Substitutions in a nanobody against a DUF2218 domain-containing protein

The target was a DUF2218 domain-containing protein from Microbacteriaceae, possibly a single domain of it: MLALTATVRPTDSSLPLVLLRERLHRFEHVPVAPNRTMVLIQGVGRVLVRDEVTTLRLDAVARYEDMLDTIRAVITKEVAGSVLPESRDGLTLTWERPHTVPVELR

The starting nanobody, numbered sequentially along its chain like the target, was: QVQLVESGGGLVRTGGSLRLSCAASGSIFADNPVKWYRQAPGLQREWIATIGVFGRTKYASSVEGRFTGSRENEETVYLYLNNLEPEDTAVYYCEVYDAYRKKNYWGQGTQVTVSS

In silico complex, binder last:
């Protein structure tokens, strides 16, 4: 099991984070706790979406590195799609390799 | 490279029950749904159940209410066959379509025979 963590922060208002959450819910998903949703990218991997006060944290797992790269590309596309044209409101996206994987993904 | 193996078939009387298993040689069930099919002699293979990654199940009308699918973990799923009838006699197969690699994986099948 390979893992990658994304942190998504708004540059201004939280509207793009709301839009991102809605876009991620277009994938098959189930709630697993308050403010925690498991999202399926079928055949590729799973993403735990943690809704924090000022950020959205995405913990992704996959069987292989190329699948994890695919998850990165999917999330990058959804983040870009959550920003309205000509709006000052944007998102920043950063990635890291986590030390541990949340229990919901094990 | 992925292998699926069905087991749990056998001879059972009308009204009886069996539990079929589908085992994978990897964690492919972690991110792919599993489908069950059956093929009676001289007939086309027919879909009977789908077990989703998050546990949702769907069934063909011919088996709904009698068959129940479940997943044990990322490598094993079950199909519980209840109130079996002679018409359920078939070879039962599990299948995964890996959308990432665009490839179907099938097990070898397990025979279920329902006697009067």
């Amino acid at each position: 099991m390979l893992a990658l963590t994304a942190t998504v922060r708004p540059t201004d208002s939280s509207l793009p984070l709301v839009l991102l959450r809605e876009r991620l819910h277009r994938f098959e998903h189930v709630p697993v706790a308050p403010n925690r949703t498991m999202v399926l990218i079928q055949g590729v991997g799973r993403v735990l979406v943690r809704d924090e006060v000022t950020t959205l944290r995405l913990d992704a797992v996959a069987r292989y590195e190329d699948m994890l790269d695919t998850i990165r590309a999917v999330i990058t596309k959804e983040v870009a799609g959550s920003v309205l044209p000509e709006s000052r409101d944007g998102l920043t996206l950063t990635w890291e390799r986590p030390h541990t994987v949340p229990v919901e993904l094990r | 490279q992925v292998q699926l193996v069905e087991s749990g078939g056998g001879l059972v009387r009308t009204g009886g029950s069996l539990r079929l298993s589908c085992a994978a040689s990897g964690s492919i069930f972690a991110d792919n749904p599993v489908k069950w099919y059956r093929q009676a002699p001289g007939l086309q293979r027919e879909w009977i159940a789908t077990i989703g990654v998050f546990g949702r199940t769907k069934y063909a009308s011919s088996v709904e209410g009698r068959f129940t699918g479940s997943r044990e973990n990322e490598e094993t799923v079950y199909l519980y066959l209840n109130n079996l009838e002679p018409e359920d006699t078939a070879v039962y197969y599990c299948e995964v379509y890996d959308a990432y690699r665009k490839k179907n994986y099938w097990g070898q099948g397990t025979q279920v025979t329902v006697s009067s």

All structures and binding effects described here were computed rather than measured.

1. By the model's reckoning, F54L+Y100L was a weaker binder than the starting design. Phe54 in CDR2 had covered the target's Glu28, His29, Val30, Met38, Val39 and Leu40, while Tyr100 in CDR3 had touched the target's Met67 and hydrogen-bonded to its Asp66. The variant could not be placed reliably. Leucine offers less surface than either ring, but the two effects could not be separated.

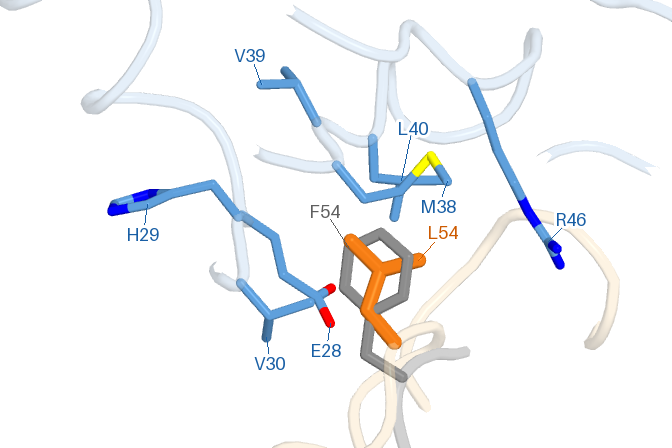
F54L beside target Glu28, Val30, Met38 and Leu40, with the old side chain gray, the new one orange and target residues blue. Dashes in these pictures mark polar contacts in a single prediction; the discussion ignores those that don't recur across predictions.

2. S27D+A30F, both in CDR1, seemed to help predicted binding and became the working design. Ser27 had only grazed the target's Arg63, whereas Asp27 lay against Arg63 and Met1. Ala30 had scarcely reached the target's Arg46, whereas Phe30 contacted Met1, Arg46 and Val61 and made a backbone hydrogen bond to Arg46. The added surface presumably outweighed a new like-charge approach between binder Arg71 and target Arg46.

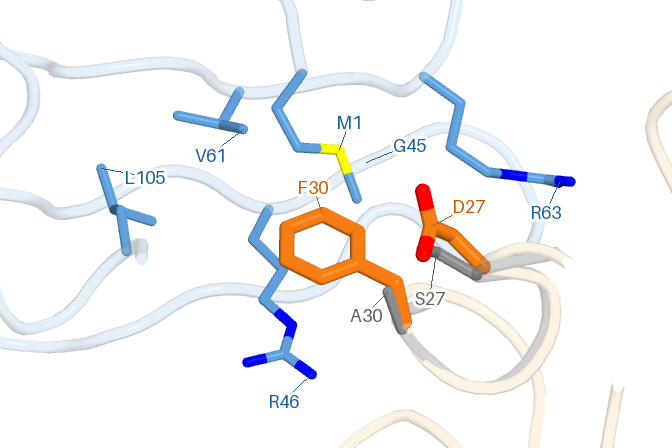
S27D and A30F with target Met1, Arg46, Val61 and Arg63.

3. With F54V, the computed strength of binding shrank. Valine still reached the target's Glu28, Val30, Met38 and Leu40 and touched Arg46, but lost His29 and Val39. Binder Arg56 also lost its hydrogen bond to the His29 backbone. This broad, partly hydrophobic patch appeared to suit a flat ring better than a short branch, and Phe54 stayed.

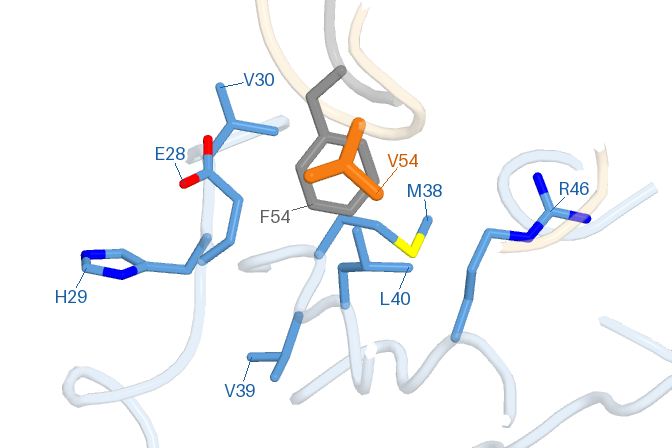
F54V with target Glu28, His29, Val30, Met38, Val39 and Leu40.

4. D31N in CDR1 was expected to weaken binding. Asp31 had formed a salt bridge with the target's Arg63 and a backbone-to-backbone hydrogen bond with its Gly43. Asparagine kept the backbone bond and found another hydrogen bond to target Arg46, but the salt bridge was gone. Because the two side chains are similar in shape, the missing charge was the likely cause.

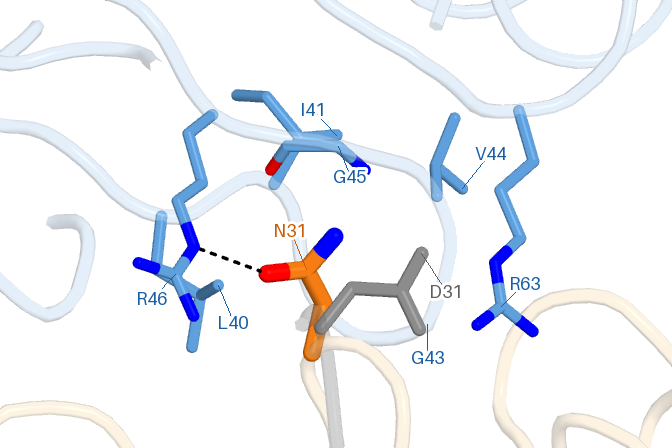
D31N with target Gly43, Val44, Arg46 and Arg63.

5. Against the target, N32L was predicted to perform better than the working design, and replaced it. Asn32 in CDR1 had hovered near the target's Gln42, Gly43 and Arg63, while leucine settled against Gly43. Binder Phe54 gained contact with target Arg46, and binder Tyr100 reached target Val44 and moved its hydrogen bond to the Asp66 backbone. A snugger fit may have offset the loss of the bond between binder Arg56 and target His29.

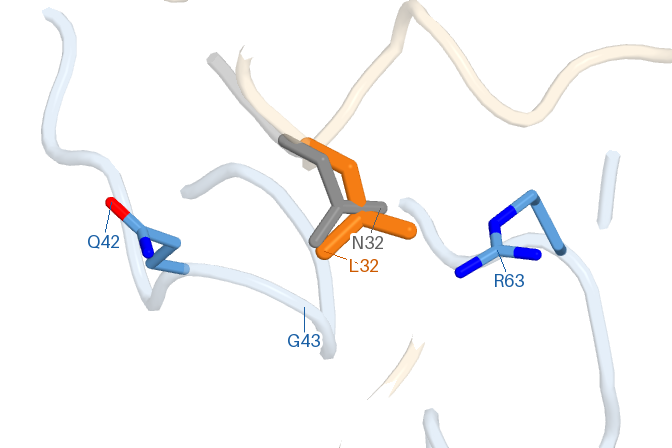
N32L with target Gln42, Gly43 and Arg63.

6. F29N+P33R was, in the model, a far weaker binder than the working design. In CDR1, Phe29 had only brushed the target's Arg46, and Pro33 had rested on its Gln42. No dependable binding geometry emerged. Exchanging a hydrophobic ring and a rigid proline for polar, flexible residues may have unsettled the loop.

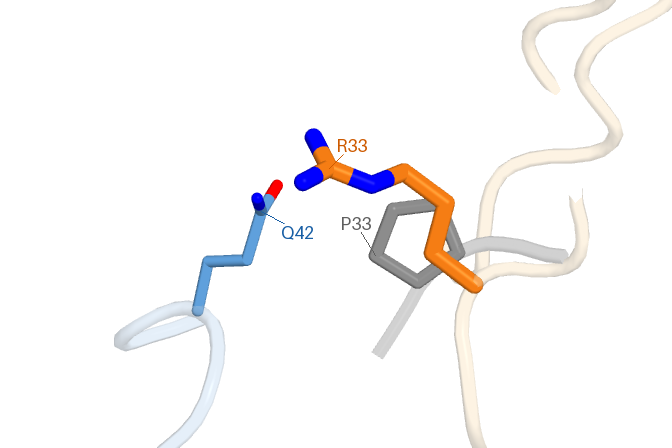
P33R, overlaid on the earlier design's pose, with target Gln42.

7. D27Y+D31W+P33W+Y100Q seemed to hurt predicted binding badly, leaving no credible complex. Both aspartates beside the target's Arg63 gave way to bulky rings, as did the proline against its Gln42. Glutamine also replaced the tyrosine that had spanned the target's Val44, Asp66, Met67 and Thr70. Lost charge, crowding and lost aromatic surface could all have contributed.

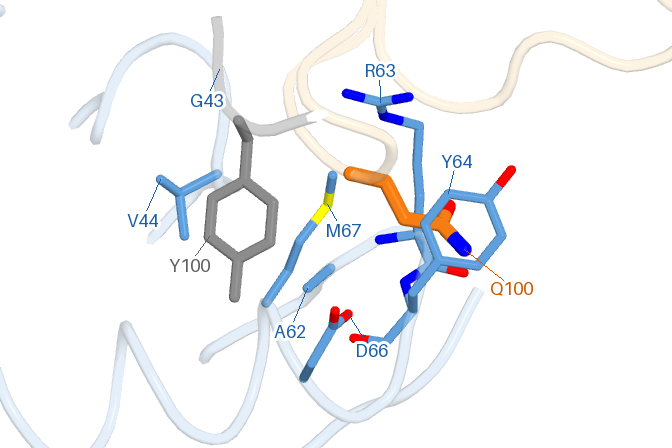
Y100Q, overlaid on the earlier design's pose, with target Val44, Asp66 and Met67.

8. For D31I+R101Q, modelled binding fell sharply, and the variant's position on the target was uncertain. Asp31 had paired with the target's Arg63, while Arg101 in CDR3 had paired with its Asp66 and leaned on its Tyr64. Neither neutral replacement could sustain a salt bridge, so charge pairing was removed from both loops together.

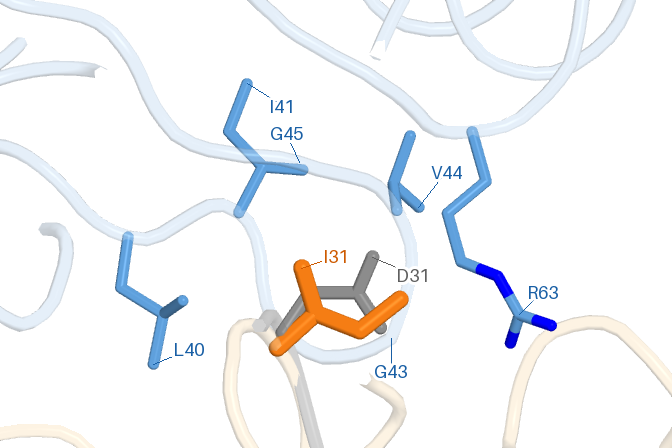
D31I with target Gly43, Val44, Gly45 and Arg63.

9. D31Y was expected to weaken binding severely. This substitution alone left the model without a trustworthy complex. Aspartate had fitted closely along the target's Gly43, Val44 and Gly45 while engaging Arg63. Tyrosine lacked the charge and was probably too large for that space, which would explain why it fared worse than asparagine.

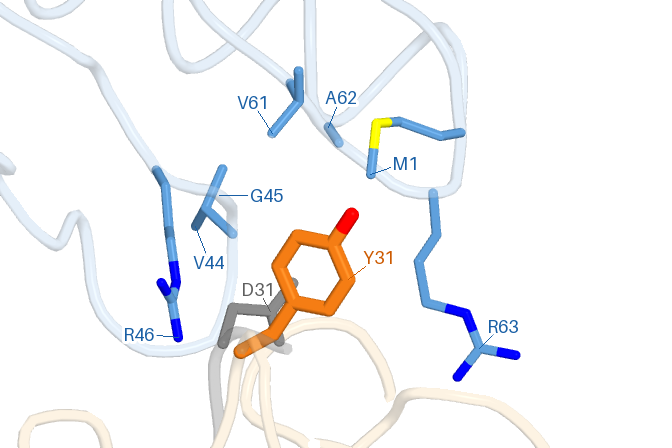
D31Y with target Val44, Gly45, Arg46 and Arg63.

10. F30W+L32H performed worse than the working design in the prediction. Trp30 touched the same target residues as phenylalanine had, namely Met1, Gly45, Arg46 and Val61, and His32 still met Gly43. Nearby, binder Asp27 traded its close fit with target Met1 and Arg63 for a salt bridge to Arg63, and binder Asp31 lost target Val44. The larger ring found no new partners, but the contacts did not show which substitution was responsible.

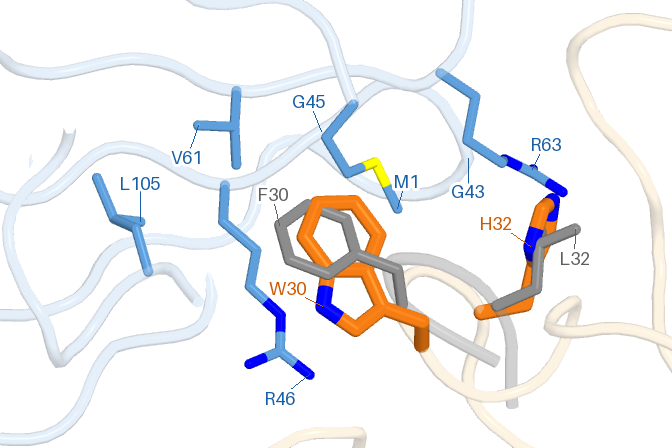
F30W and L32H with target Met1, Gly43, Arg46 and Val61.

11. By the model's estimate, F30G bound far more weakly than the working design. Glycine gave up the ring's contacts with the target's Met1, Gly45 and Val61 and the backbone hydrogen bond to Arg46, merely skimming Leu40 and Arg46. Binder Asp27, Phe54 and Tyr100 lost contacts too, suggesting that the ring at position 30 helped seat the wider interface.

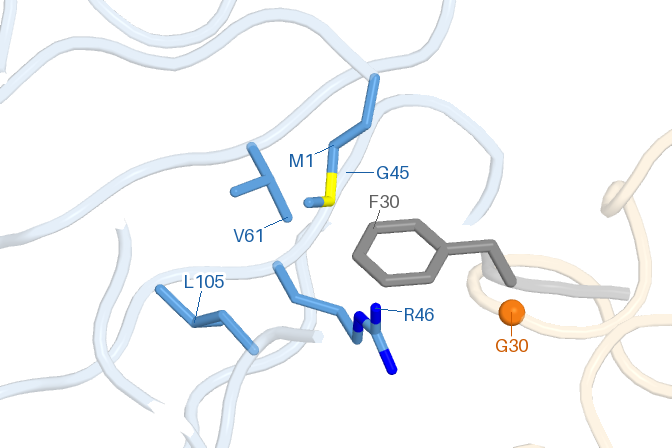
F30G with target Met1, Gly45, Arg46 and Val61.

12. F29L+Y97N appeared to improve predicted binding and was carried forward. Leu29, like phenylalanine before it, made only glancing contact with the target's Arg46. Position 97 in CDR3 had no lasting contact with the target as either tyrosine or asparagine. The contacts did not explain the gain.

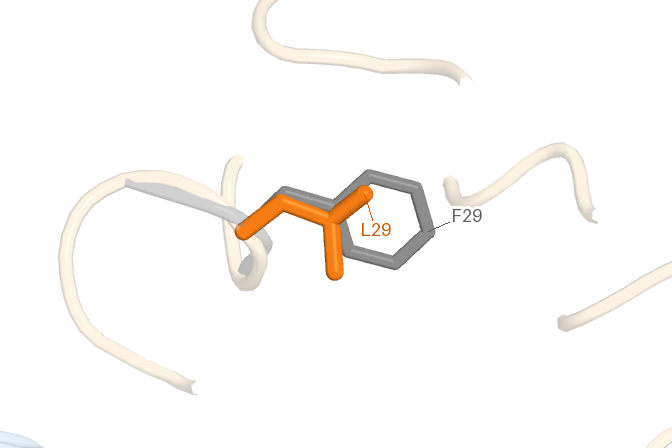
F29L, with no target residue close enough to be drawn.

13. With D31N+R101A, the computed strength of binding dropped steeply. Asn31 kept its backbone bond to the target's Gly43 but lost the salt bridge to Arg63. Alanine abandoned Arg101's contacts with the target's Tyr64 and Met67 and its salt bridge to Asp66. The bridge between binder Asp98 and target Arg63 disappeared as well. The decline exceeded that of D31N in an earlier design, hinting that the side chain at 101 also mattered.

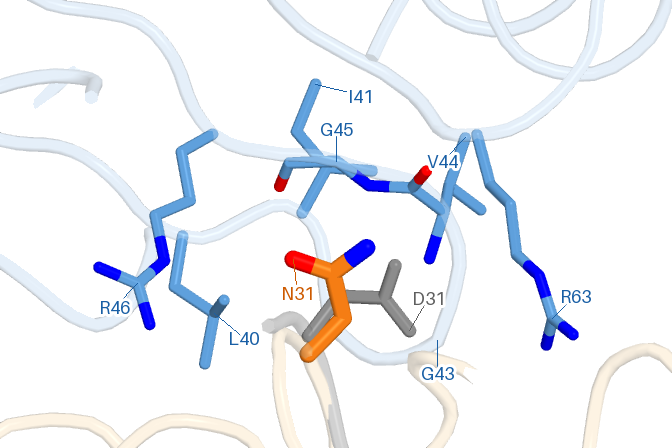
D31N with target Gly43, Val44, Gly45 and Arg63.

14. F30Y+Y100F+R101Y+K102G was expected to strengthen binding and became the working design. Tyr30 kept the target's Met1, Arg46 and Val61 and extended to Leu105, hydrogen-bonding to its backbone. Phe100 lost tyrosine's hydrogen bonds and its contact with target Val44, yet stayed against Asp66, Met67 and Thr70. Tyr101 covered the target's Tyr64, Asp66 and Met67, with a hydrogen bond to Asp66 replacing the salt bridge. Position 102 made no steady contact before or after. No single substitution could be credited, but the hydroxyl at 100 and the charge at 101 were evidently dispensable in this combination.

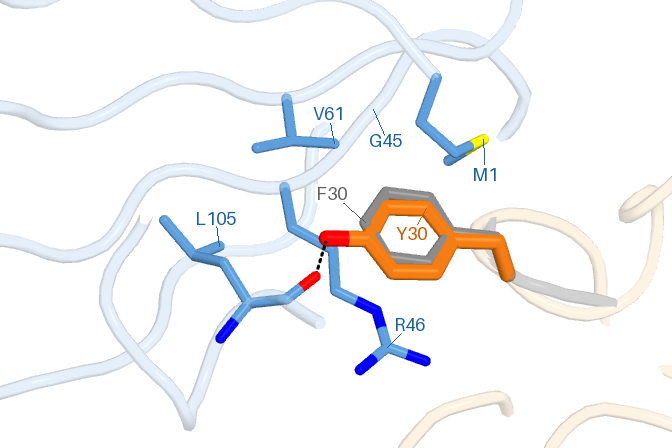
F30Y with target Met1, Arg46, Val61 and Leu105.

15. D27S+Y30A+L32N+V53F was predicted to perform far worse than the working design, and no reliable complex was found. The CDR1 substitutions restored the starting residues, removing side chains that had met the target's Met1, Gly43, Arg46, Val61, Arg63 and Leu105. In CDR2, phenylalanine added bulk where Val53 had touched target Leu40. The reversions may have accounted for the loss, so V53F could not be judged on its own.

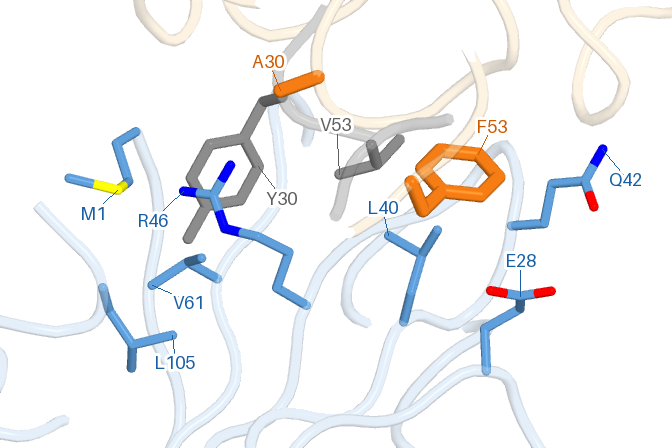
Y30A and V53F with target Met1, Leu40, Arg46, Val61 and Leu105.

16. In the model's assessment, D98Q made a much weaker binder than the working design. Asp98 in CDR3 had formed a salt bridge with the target's Arg63, whereas glutamine only grazed Gly43. The nanobody shifted, and its Asp27, Ile28 and Tyr30 lost contact with target Met1, Arg63 and Val61, respectively. New salt bridges, from binder Asp27 to target Arg63 and from binder Asp31 to target Arg46, did not compensate.

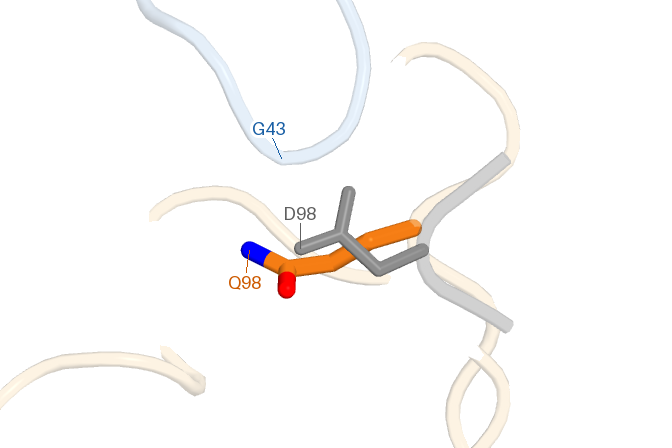
D98Q with target Gly43, the old binder overlaid on the variant's pose.

17. D98T+F100L seemed to hurt modelled binding greatly. Thr98 could not keep the salt bridge to the target's Arg63 and scarcely met Gln42. Leu100 only brushed the target's Val44 and Thr70, where phenylalanine had lain across Asp66, Met67 and Thr70. The nanobody moved again and shed the same CDR1 contacts. Since losing Asp98 alone had done similar damage, leucine's share was unclear.

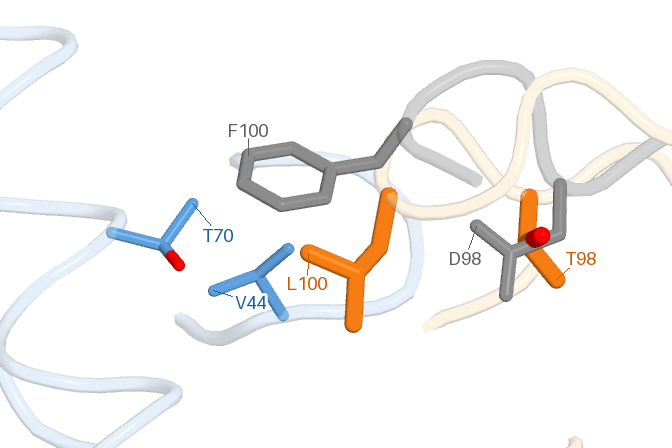
D98T and F100L with target Val44 and Thr70, the old binder overlaid on the variant's pose.

18. For G26S+L29P+D31S+F100K, predicted binding collapsed, with no convincing placement on the target. Gly26 and Leu29 had lain only loosely near the target's Arg63 and Arg46, though serine and proline could have reshaped CDR1. Ser31 removed a charged partner of target Arg63, and Lys100 replaced the ring against target Met67 with a flexible, charged chain. Any of these might have been costly.

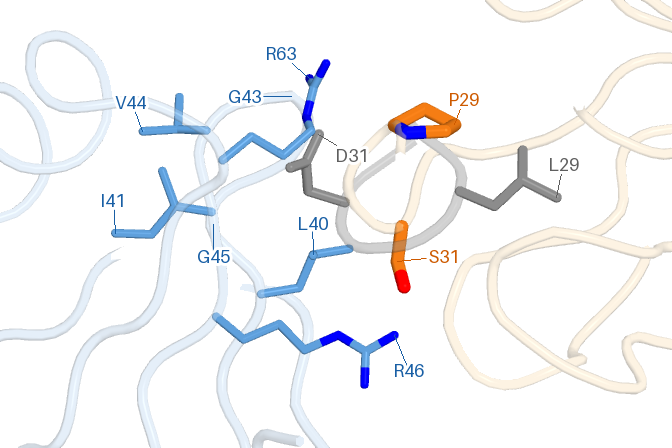
D31S and L29P, overlaid on the earlier design's pose, with target Gly43, Arg46 and Arg63.

19. D98S was expected to weaken binding greatly. Serine lost the salt bridge to the target's Arg63 and made only faint contact with Gln42 and Gly43. Binder Asp27 and Ile28 no longer nestled against Arg63, although Asp27 gained a salt bridge to it. Long and short neutral residues had both fared poorly at position 98, pointing to charge rather than size as the requirement.

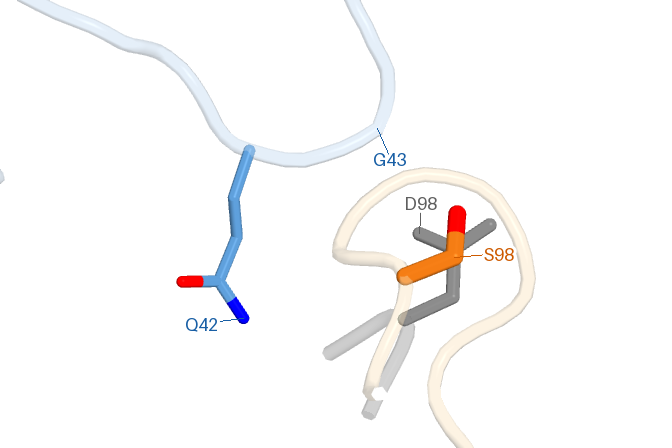
D98S with target Gln42 and Gly43, the old binder overlaid on the variant's pose.

The best design was the one from round 14, which carried S27D+F29L+A30Y+N32L+Y97N+Y100F+R101Y+K102G. Its interface was modelled with confidence, and it was predicted to bind far better than the starting nanobody.

Its sequence was: QVQLVESGGGLVRTGGSLRLSCAASGDILYDLPVKWYRQAPGLQREWIATIGVFGRTKYASSVEGRFTGSRENEETVYLYLNNLEPEDTAVYYCEVNDAFYGKNYWGQGTQVTVSS

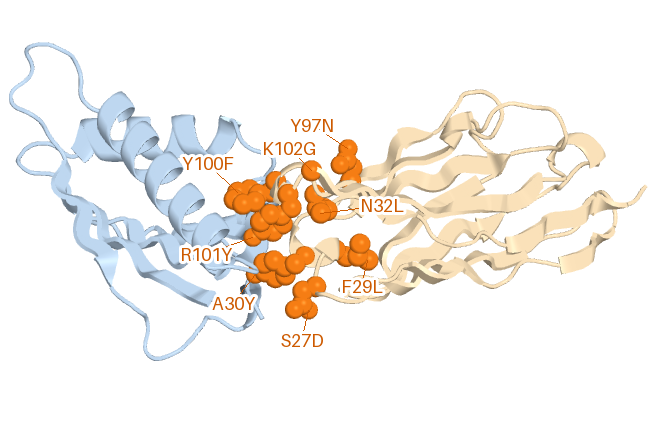
The final complex, with the target pale blue, the binder pale orange and side chains that differ from the start shown as orange spheres.

The predictions favored aspartates at binder positions 31 and 98, both paired with the target's Arg63. They also favored aromatic rings at 30 and 54: tyrosine or phenylalanine against the target's Met1, Arg46 and Val61, and phenylalanine across its Glu28 to Val30 and Met38 to Leu40. Leucine suited position 32, beside target Gly43. Asp27 near target Arg63, and rings at 100 and 101 against the target's Tyr64, Asp66, Met67 and Thr70, belonged to the best design, though their support came only from combined substitutions.

The predictions disfavored neutral residues at 31 or 98, bulk at 31, and shrinking the rings at 30 or 54. Variants with a non-aromatic residue at 100 or a replacement for Pro33 also fared poorly, always alongside other changes. Salt bridges gained elsewhere did not make up for losing those from Asp31 or Asp98 to the target's Arg63.